User: How can a small protein hold a target patch that is mostly greasy but has charges of both signs set around it? The target is a carboxymuconolactone decarboxylase family protein from an unclassified Mycobacterium, perhaps only one domain of it. The binder is a 63-residue minibinder.
Target sequence: MARLPYPPRDTMPVETADLLNGLPRNNITEMLAHAHPLAGPFLRMAQAQFTALELSDRQRELVILAVSGLVECDYEYVQHVPIFASVGIDADLRDRVRGGDFDAPGDPGERALLAFVAAVVRAPRMTDEVFATTRRYLTDRQIVEMLQLVGFYWGVGRMSTMLELELDVPEGLESITAVATMDR
Starting binder sequence: DDDDEEVEIILAILSWLKRKFLNSDDDDEKKKAAELFAAVQEMIKERFPPDDDVYLIVIVFLL

In silico complex, binder last:
Amino acid sequence: MARLPYPPRDTMPVETADLLNGLPRNNITEMLAHAHPLAGPFLRMAQAQFTALELSDRQRELVILAVSGLVECDYEYVQHVPIFASVGIDADLRDRVRGGDFDAPGDPGERALLAFVAAVVRAPRMTDEVFATTRRYLTDRQIVEMLQLVGFYWGVGRMSTMLELELDVPEGLESITAVATMDR
Amino acid sequence: DDDDEEVEIILAILSWLKRKFLNSDDDDEKKKAAELFAAVQEMIKERFPPDDDVYLIVIVFLL
């Protein structure tokens, strides 16, 4: 059970209620509505990350996967399991990266990307060596995109873990056991 | 309106493919569902500009 109640529609401005009523139910956005001025900007930031980055969809999903492991967030991990597959992250690579094996990708650019994510999450600064390696594989734009993407999913992760949000129940999946079995 | 109905159909297809991927025990079925899921996402990107409100609905599903 989440540590805060999800806010009822009558506790938020009508524009926030209308926004949420037009969307599929998602416990992140329902809880975010306590801080209602942030709901629209949050969704627009998420939208930009999926539609408008120079980073590829696969690069984005590798970042999300690594962050989910580093912040120990089951919420974002479970939501993304089919998305990981859709960008070609097979179950073996997924499980290894989730478990912290950032050398798992065969591609050195992807290993550099994962090392960058780990450096960002673990400390306020990275070594000159890690930064130089990152610059071999990512443009200036992609590095700034990476920093924003890591921060965004770190924030999702901390909101989920600190408030103990329930996983969203997909229609037709009645138990966490089915999802946990897939993770193996 | 026709655009609202199209978005509802797209979301239903994405939801169905996500469930097919999650519930299947067959690796070939999982792979096909993942490939179709990717194809639907690409179709959305071709159909709608990146700032379209359709993505608010889709991103909550993908978030």
């Amino acid at each position: 059970m989440a540590r805060l109640p999800y806010p009822p529609r009558d506790t938020m401005p009508v524009e926030t209620a209308d926004l949420l009523n037009g969307l599929p139910r998602n416990n992140i956005t329902e809880m975010l509505a306590h801080a209602h001025p942030l709901a629209g900007p949050f969704l627009r930031m998420a939208q930009a990350q999926f539609t408008a980055l120079e980073l590829s969809d696969r690069q984005r999903e590798l970042v999300i996967l690594a962050v989910s492991g580093l912040v120990e967030c089951d919420y974002e991990y479970v939501q993304h399991v089919p998305i990981f597959a859709s960008v070609g992250i097979d179950a073996d690579l997924r499980d290894r990266v989730r478990g912290g094996d950032f050398d798992a990708p065969g591609d050195p650019g992807e290993r550099a990307l994962l090392a960058f994510v780990a450096a960002v999450v673990r400390a306020p600064r990275m070594t000159d060596e890690v930064f130089a390696t990152t610059r071999r594989y990512l443009t200036d734009r992609q590095i700034v995109e990476m920093l924003q993407l890591v921060g965004f999913y770190w924030g999702v992760g901390r909101m989920s873990t600190m408030l103990e949000l329930e996983l969203d129940v997909p229609e037709g999946l009645e138990s966490i056991t089915a999802v946990a079995t897939m993770d193996r | 309106d026709d655009d609202d109905e199209e978005v509802e159909i797209i979301l239903a297809i994405l939801s169905w493919l996500k469930r097919k991927f999650l519930n299947s025990d067959d690796d070939d079925e999982k792979k096909k569902a993942a490939e179709l899921f990717a194809a639907v996402q690409e179709m959305i990107k071709e159909r709608f500009p990146p700032d379209d409100d359709v993505y608010l609905i889709v991103i909550v599903f993908l978030l």

Model: The target's F42, L43, F50, P82, I83 and A85 supply much of the greasy surface, while R44, D57 and R60 carry the charges. Greasy side chains have to cover the first group, and charged ones have to match the second. The binder lays three helices there: helix 1 through F21 and L22, helix 2 through F37 and K45, helix 3 through L56, I59, V60 and L62. Poses and effects alike are a structural model's predictions, plausible but not verified by experiment.

User: Take L to I at position 14, midway along helix 1. L14 touches nothing steadily on the target. Does it matter?

Model: Predicted affinity rises, and I14 is carried into the parent. It still has no target contact of its own, but binder F37 now reaches P82, F61 reaches P24 and L63 reaches F152, while K18 loses its hydrogen bond to Q79. The contacts don't explain how position 14 causes this; a small adjustment inside the binder is one possibility.

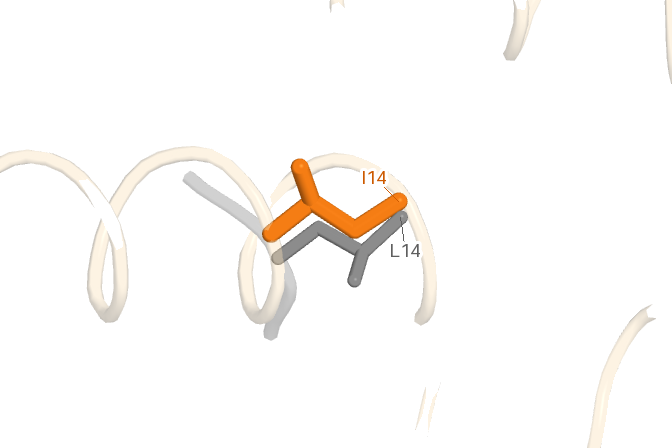
L to I at position 14, old side chain gray and new one orange, with no target residue (these are blue in the close-ups) near enough to draw. Only one of the repeated predictions is pictured each time, with dashes for its possible hydrogen bonds; only those that persist from model to model count as bonds in the text.

User: What about W to F at position 16 with Q to N at position 41? W16, in helix 1, has no steady target contact. Q41, in helix 2, hydrogen-bonds to target S86.

Model: By the model this variant is less likely to bind, so the parent stays. F16 is as detached as W16 was, and N41 only grazes S86. K45 also loses its hydrogen bond to the backbone of target F50, though I59 gains L43. N is shorter than Q, which probably weakens the S86 contact, but the two mutations can't be separated.

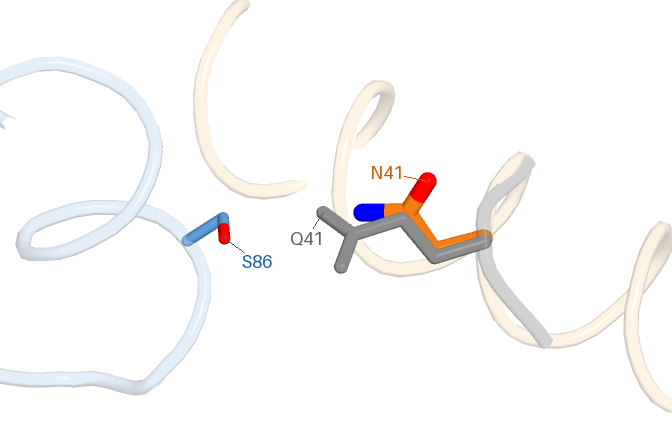
Q to N at position 41, beside target S86.

User: And F to M at position 21? F21, near the end of helix 1, lies against target V81, P82 and A85.

Model: Predicted affinity falls sharply, and F21 is kept. M21 holds on to P82 but loses V81 and A85, and L63 loses F152. A flexible M probably covers this greasy surface less well than the broad aromatic ring of F.

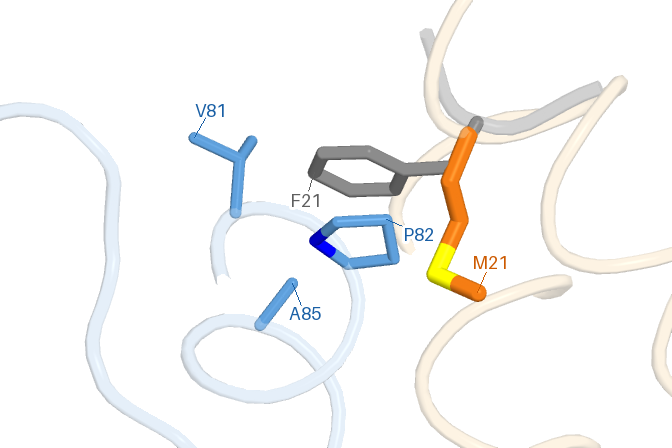
F to M at position 21, with target V81, P82 and A85.

User: Now three together: A to E at position 38, D to S at position 52 and L to F at position 63. A38, in helix 2, touches target S86. D52, in the loop before helix 3, makes a backbone hydrogen bond to Q47. L63, at the chain's end, meets F42 and F152 and makes a backbone hydrogen bond to H80.

Model: The predicted effect is strongly negative, and none of the three is kept. E38 still touches S86, and S52 keeps the backbone bond. F63 meets F42, A46 and Y153 but gives up the bond to H80. Elsewhere K45 loses the F50 backbone and P50 its backbone bond to T51, while L56 adds L23 and Q47. The bulkier F63 may disturb the chain's end, but no single mutation can be blamed.

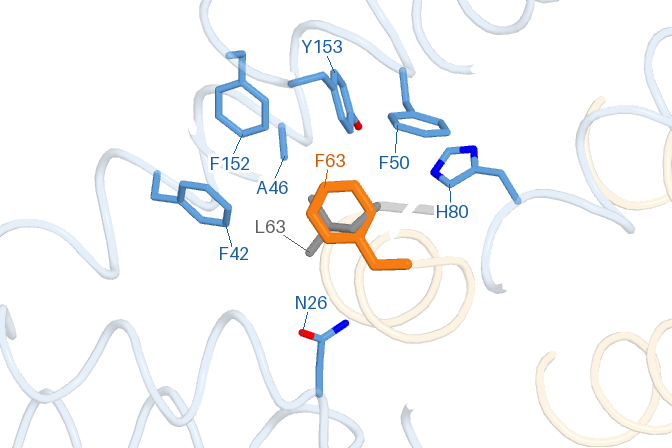
L to F at position 63, with target N26, F42, A46, F50, H80, F152 and Y153.

User: Does a charge work in helix 3? Try L to R at position 56, where L56 rests on target L43 and R44.

Model: This one is predicted to destabilize the complex, and the parent stands. R56 still touches L43 but now sits near R44, and K45 again loses its bond to the F50 backbone. Two positive charges close together probably repel.

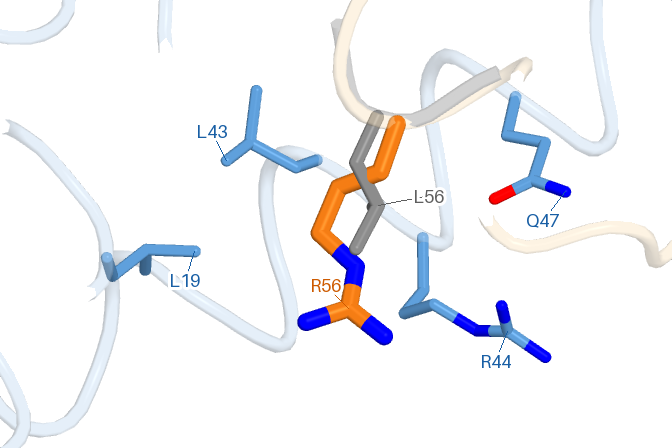
L to R at position 56, with target L19, L43, R44 and Q47.

User: Consider L to F at position 11, F to L at position 21 and D to N at position 52. L11, in helix 1, only brushes target P24; F21 covers V81, P82 and A85; D52 bonds to Q47 through its backbone.

Model: Binding becomes much less likely by the model, and all three are dropped. F11 gains P24 and V179, and N52 keeps its backbone bond, but L21 retains only P82. K45 loses the F50 backbone, and L63 loses both H80 and F152. The smaller L21 probably leaves greasy surface uncovered, though its share of the fall is unknown.

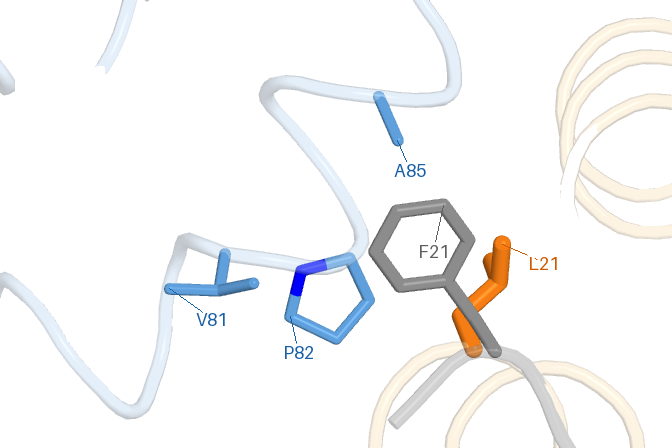
F to L at position 21, with target V81, P82 and A85.

User: How about L to I at position 11, K to L at position 45 and F to L at position 61? K45, in helix 2, has a salt bridge with target D57 and a hydrogen bond to the backbone of F50, though R60's like charge is close. L11 and F61 both meet P24, L11 only lightly.

Model: Predicted affinity falls, and the parent is unchanged. I11 and L61 both rest on P24, but L45 has only T51. An uncharged L can't pair with D57, a likely cost, although the trio doesn't isolate it.

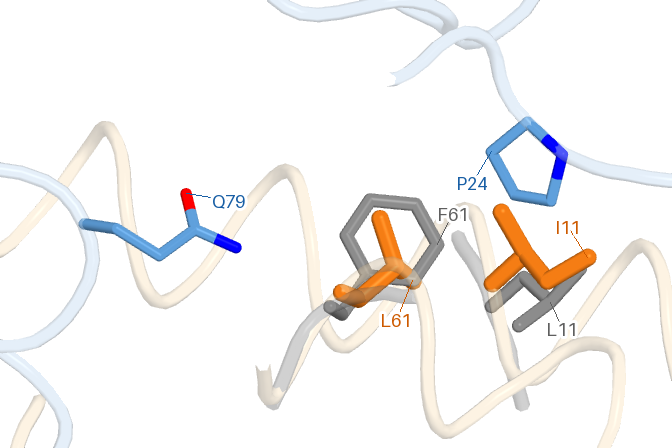
L to I at position 11 and F to L at position 61, with target P24 and Q79.

User: Then F to L at position 21 with N to L at position 23? F21 has its usual three partners, V81, P82 and A85, and N23, at the end of helix 1, has no steady target contact.

Model: The model sees essentially no change, so the parent stays. L21 keeps only P82, and K45 loses the F50 backbone, but L23 gains target I176. That new greasy contact may offset the losses.

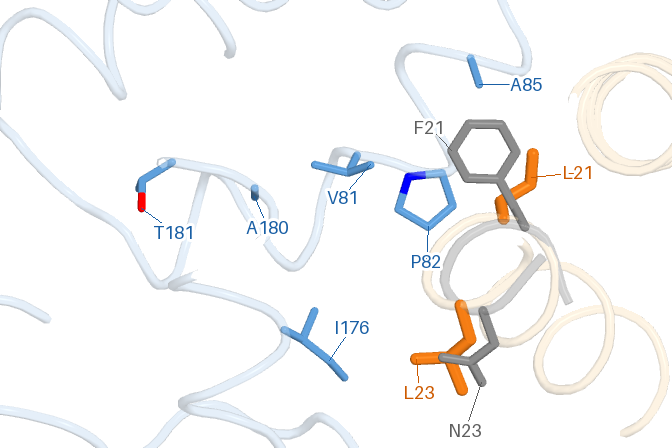
F to L at position 21 and N to L at position 23, with target V81, P82, A85, I176, A180 and T181.

User: Try R to Q at position 19, F to L at position 21 and D to R at position 53. R19 has no steady contact, F21 covers V81, P82 and A85, and D53, at the start of helix 3, forms a salt bridge with target R44.

Model: The predicted effect is negative, and the parent is kept. Q19 touches nothing steadily, and L21 keeps P82 and A85 but not V81. R53 trades the salt bridge for a hydrogen bond to the backbone of G22, and K45 loses the F50 backbone. Reversing the charge at 53 removes a favorable pairing, a probable part of the loss.

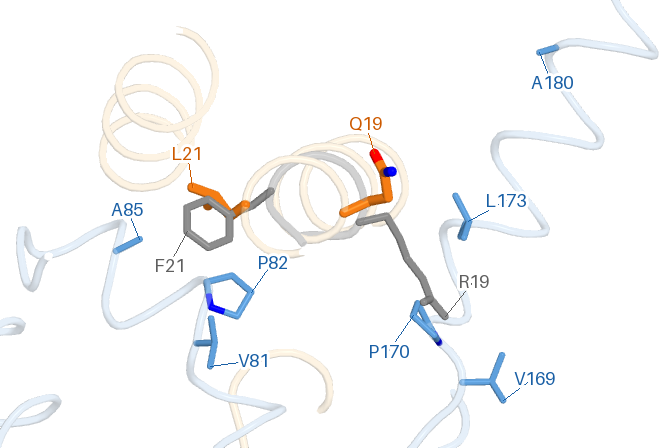
R to Q at position 19 and F to L at position 21, with target V81, P82, A85, V169, P170, L173 and A180.

User: What does A to E at position 12 do? A12, in helix 1, has no steady target contact.

Model: Predicted affinity holds about level, and A12 remains. E12 doesn't reach the target either, though binder R19 picks up a salt bridge with target E171. The contacts don't show why that brings no overall gain.

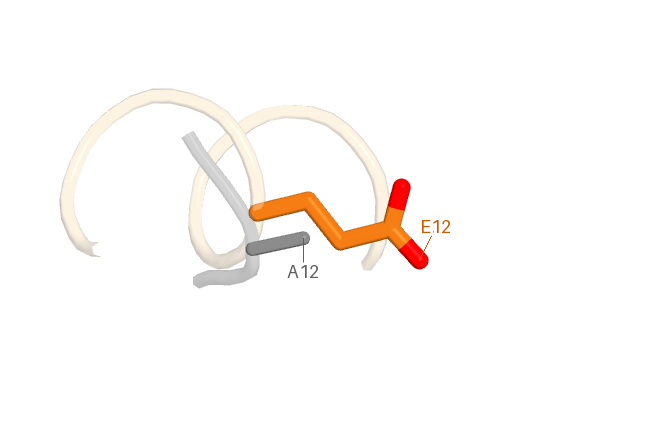
A to E at position 12, with no target residue close enough to draw.

User: Next, I to V at position 59 with L to N at position 62, both in helix 3. I59 lies against target A46, Q47 and F50. L62 meets F50 and I83 and makes a backbone hydrogen bond to H80.

Model: The pair is predicted to destabilize the complex, so neither is adopted. V59 keeps all its partners. N62 keeps I83 and the backbone bond but loses F50, while K45 loses the F50 backbone and L63 its bond to H80. Polar N is probably a poor match for greasy F50, though the variant doesn't separate the mutations.

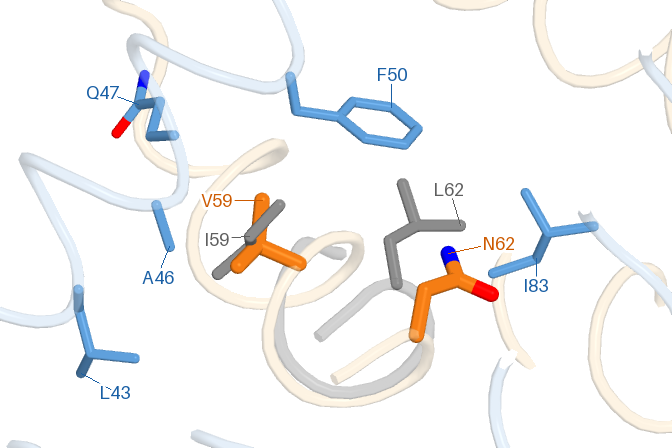
I to V at position 59 and L to N at position 62, with target L43, A46, Q47, F50 and I83.

User: Could F to V at position 21 be balanced by A to M at position 34? F21 covers V81, P82 and A85, and A34, in helix 2, also touches A85.

Model: Binding is far less likely by the model, and the parent stays. The model can't place this complex reliably, so there are no new contacts to trust. V is much smaller than F and M much larger than A, so the fit around A85 may be upset.

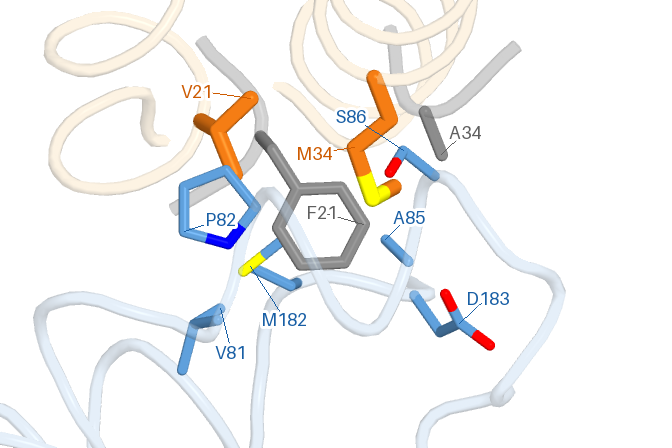
F to V at position 21 and A to M at position 34, with target V81, P82, A85, S86, M182 and D183.

User: Pair L to R at position 56 with F to L at position 61. L56 rests on L43 and R44, and F61 on P24.

Model: Predicted affinity rises, and both mutations join the parent. The whole pose shifts: R56 now lies along target G22, L23 and P24, and L61 meets F50. I44 gains F50 and Y55 gains L19 and L43, while L22 loses P82, K45 the F50 backbone and P50 its bond to T51. R56 without F61L was unfavorable, so its value depends on context; here it may escape R44's like charge.

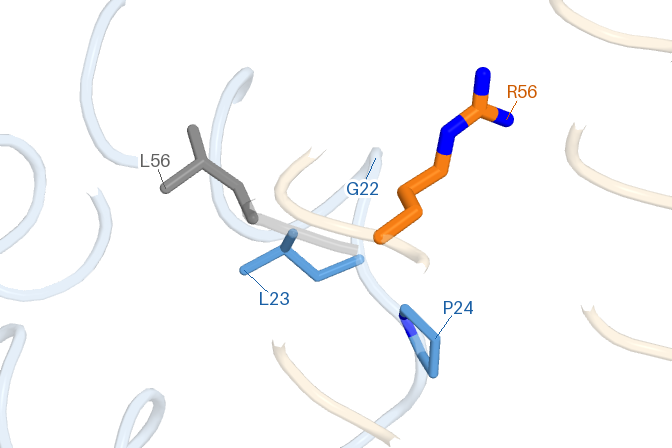
L to R at position 56, the old binder laid onto the new pose, with target G22, L23 and P24.

User: In that parent, what of L to M at position 11 with K to R at position 18? Both sit in helix 1, with L11 on target P24 and K18 on P82.

Model: The model predicts weaker binding, and the parent holds. M11 stays on P24, and R18 gains a hydrogen bond to the backbone of Q79. L22 regains P82, but Q41, I44 and K45 all lose F50. That lost contact with a large greasy residue probably outweighs the gains; which mutation causes it is unclear.

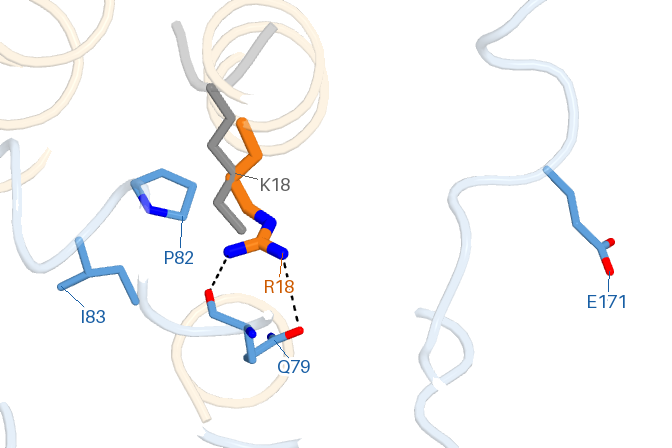
K to R at position 18, with target Q79, P82, I83 and E171.

User: Try F to L at position 37, A to R at position 38 and D to P at position 53. F37 meets P82, I83 and S86, A38 touches S86, and D53 now scarcely reaches R44 and Q47.

Model: The trio is predicted to stabilize the complex, and all three enter the parent. L37 keeps its partners, R38 adds a salt bridge with target D57 to its S86 contact, and P53 touches nothing steadily. The pose shifts again: L22 gains V81 and P82 and K45 regains the F50 backbone, while I44 loses F50 and Y55 loses L19 and L43. Opposite charges at R38 and D57 probably help, but the trio doesn't isolate them.

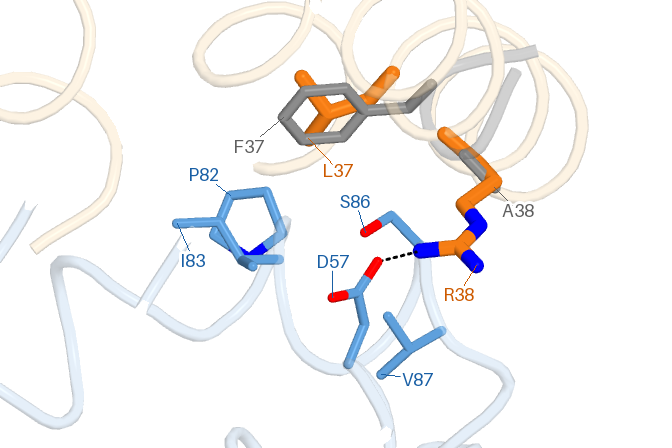
F to L at position 37 and A to R at position 38, with target D57, P82, I83, S86 and V87.

User: And D to E at position 4, near the start of helix 1, where D4 has no steady target contact?

Model: There is no meaningful predicted change, so D4 stays. E4 just grazes target M182. The charge is the same and the side chain only slightly longer, which fits so small an effect.

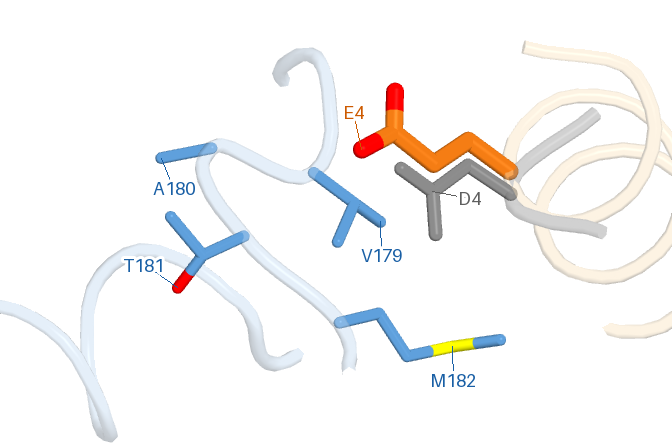
D to E at position 4, with target V179, A180, T181 and M182.

User: Which design is best overall?

Model: The parent carrying I14, L37, R38, P53, R56 and L61 is best, with predicted affinity far above the starting design's.
Best design sequence: DDDDEEVEIILAIISWLKRKFLNSDDDDEKKKAAELLRAVQEMIKERFPPDDPVYRIVIVLLL

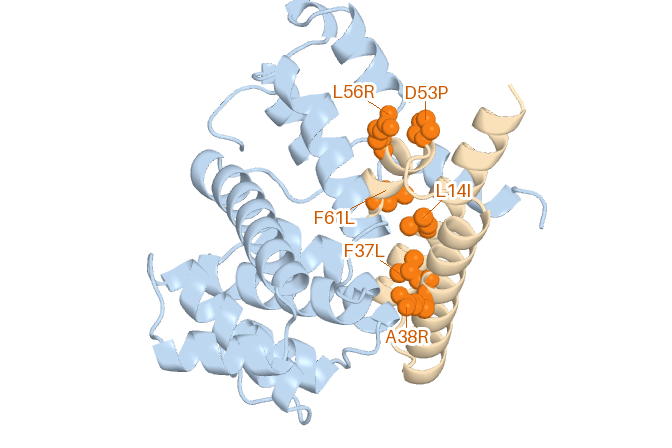
The whole complex, target pale blue and binder pale orange, with side chains that differ from the start as orange spheres.

User: So what does this target want from a binder?

Model: The predictions favor a greasy core with well-placed charges. In helix 1, position 21 wants F against V81, P82 and A85: M alone is much worse, and L or V never improves on it, though those came with other mutations. L22 adds cover on V81 and P82.

In helix 2, a greasy residue suits position 37, with either F or L reaching P82, I83 and S86. Positive charges suit 38 and 45, where R38 and K45 pair with D57. Q41 suits S86. The support for these choices comes from combined mutations, so it is suggestive.

In helix 3, I59, V60 and L62 cover A46, F50, I83 and the L23 to N26 stretch, and the predictions favor keeping them greasy. R56 is favored only alongside L61; in the best design it hydrogen-bonds to Q47 despite lying near R44 again. At the chain's end, L63 meets F42 and its backbone bonds to H80.

What to avoid, by these predictions, is trimming F21, placing a polar side chain against F50, giving up the positive charge facing D57, or adding one beside R44 without a compensating change.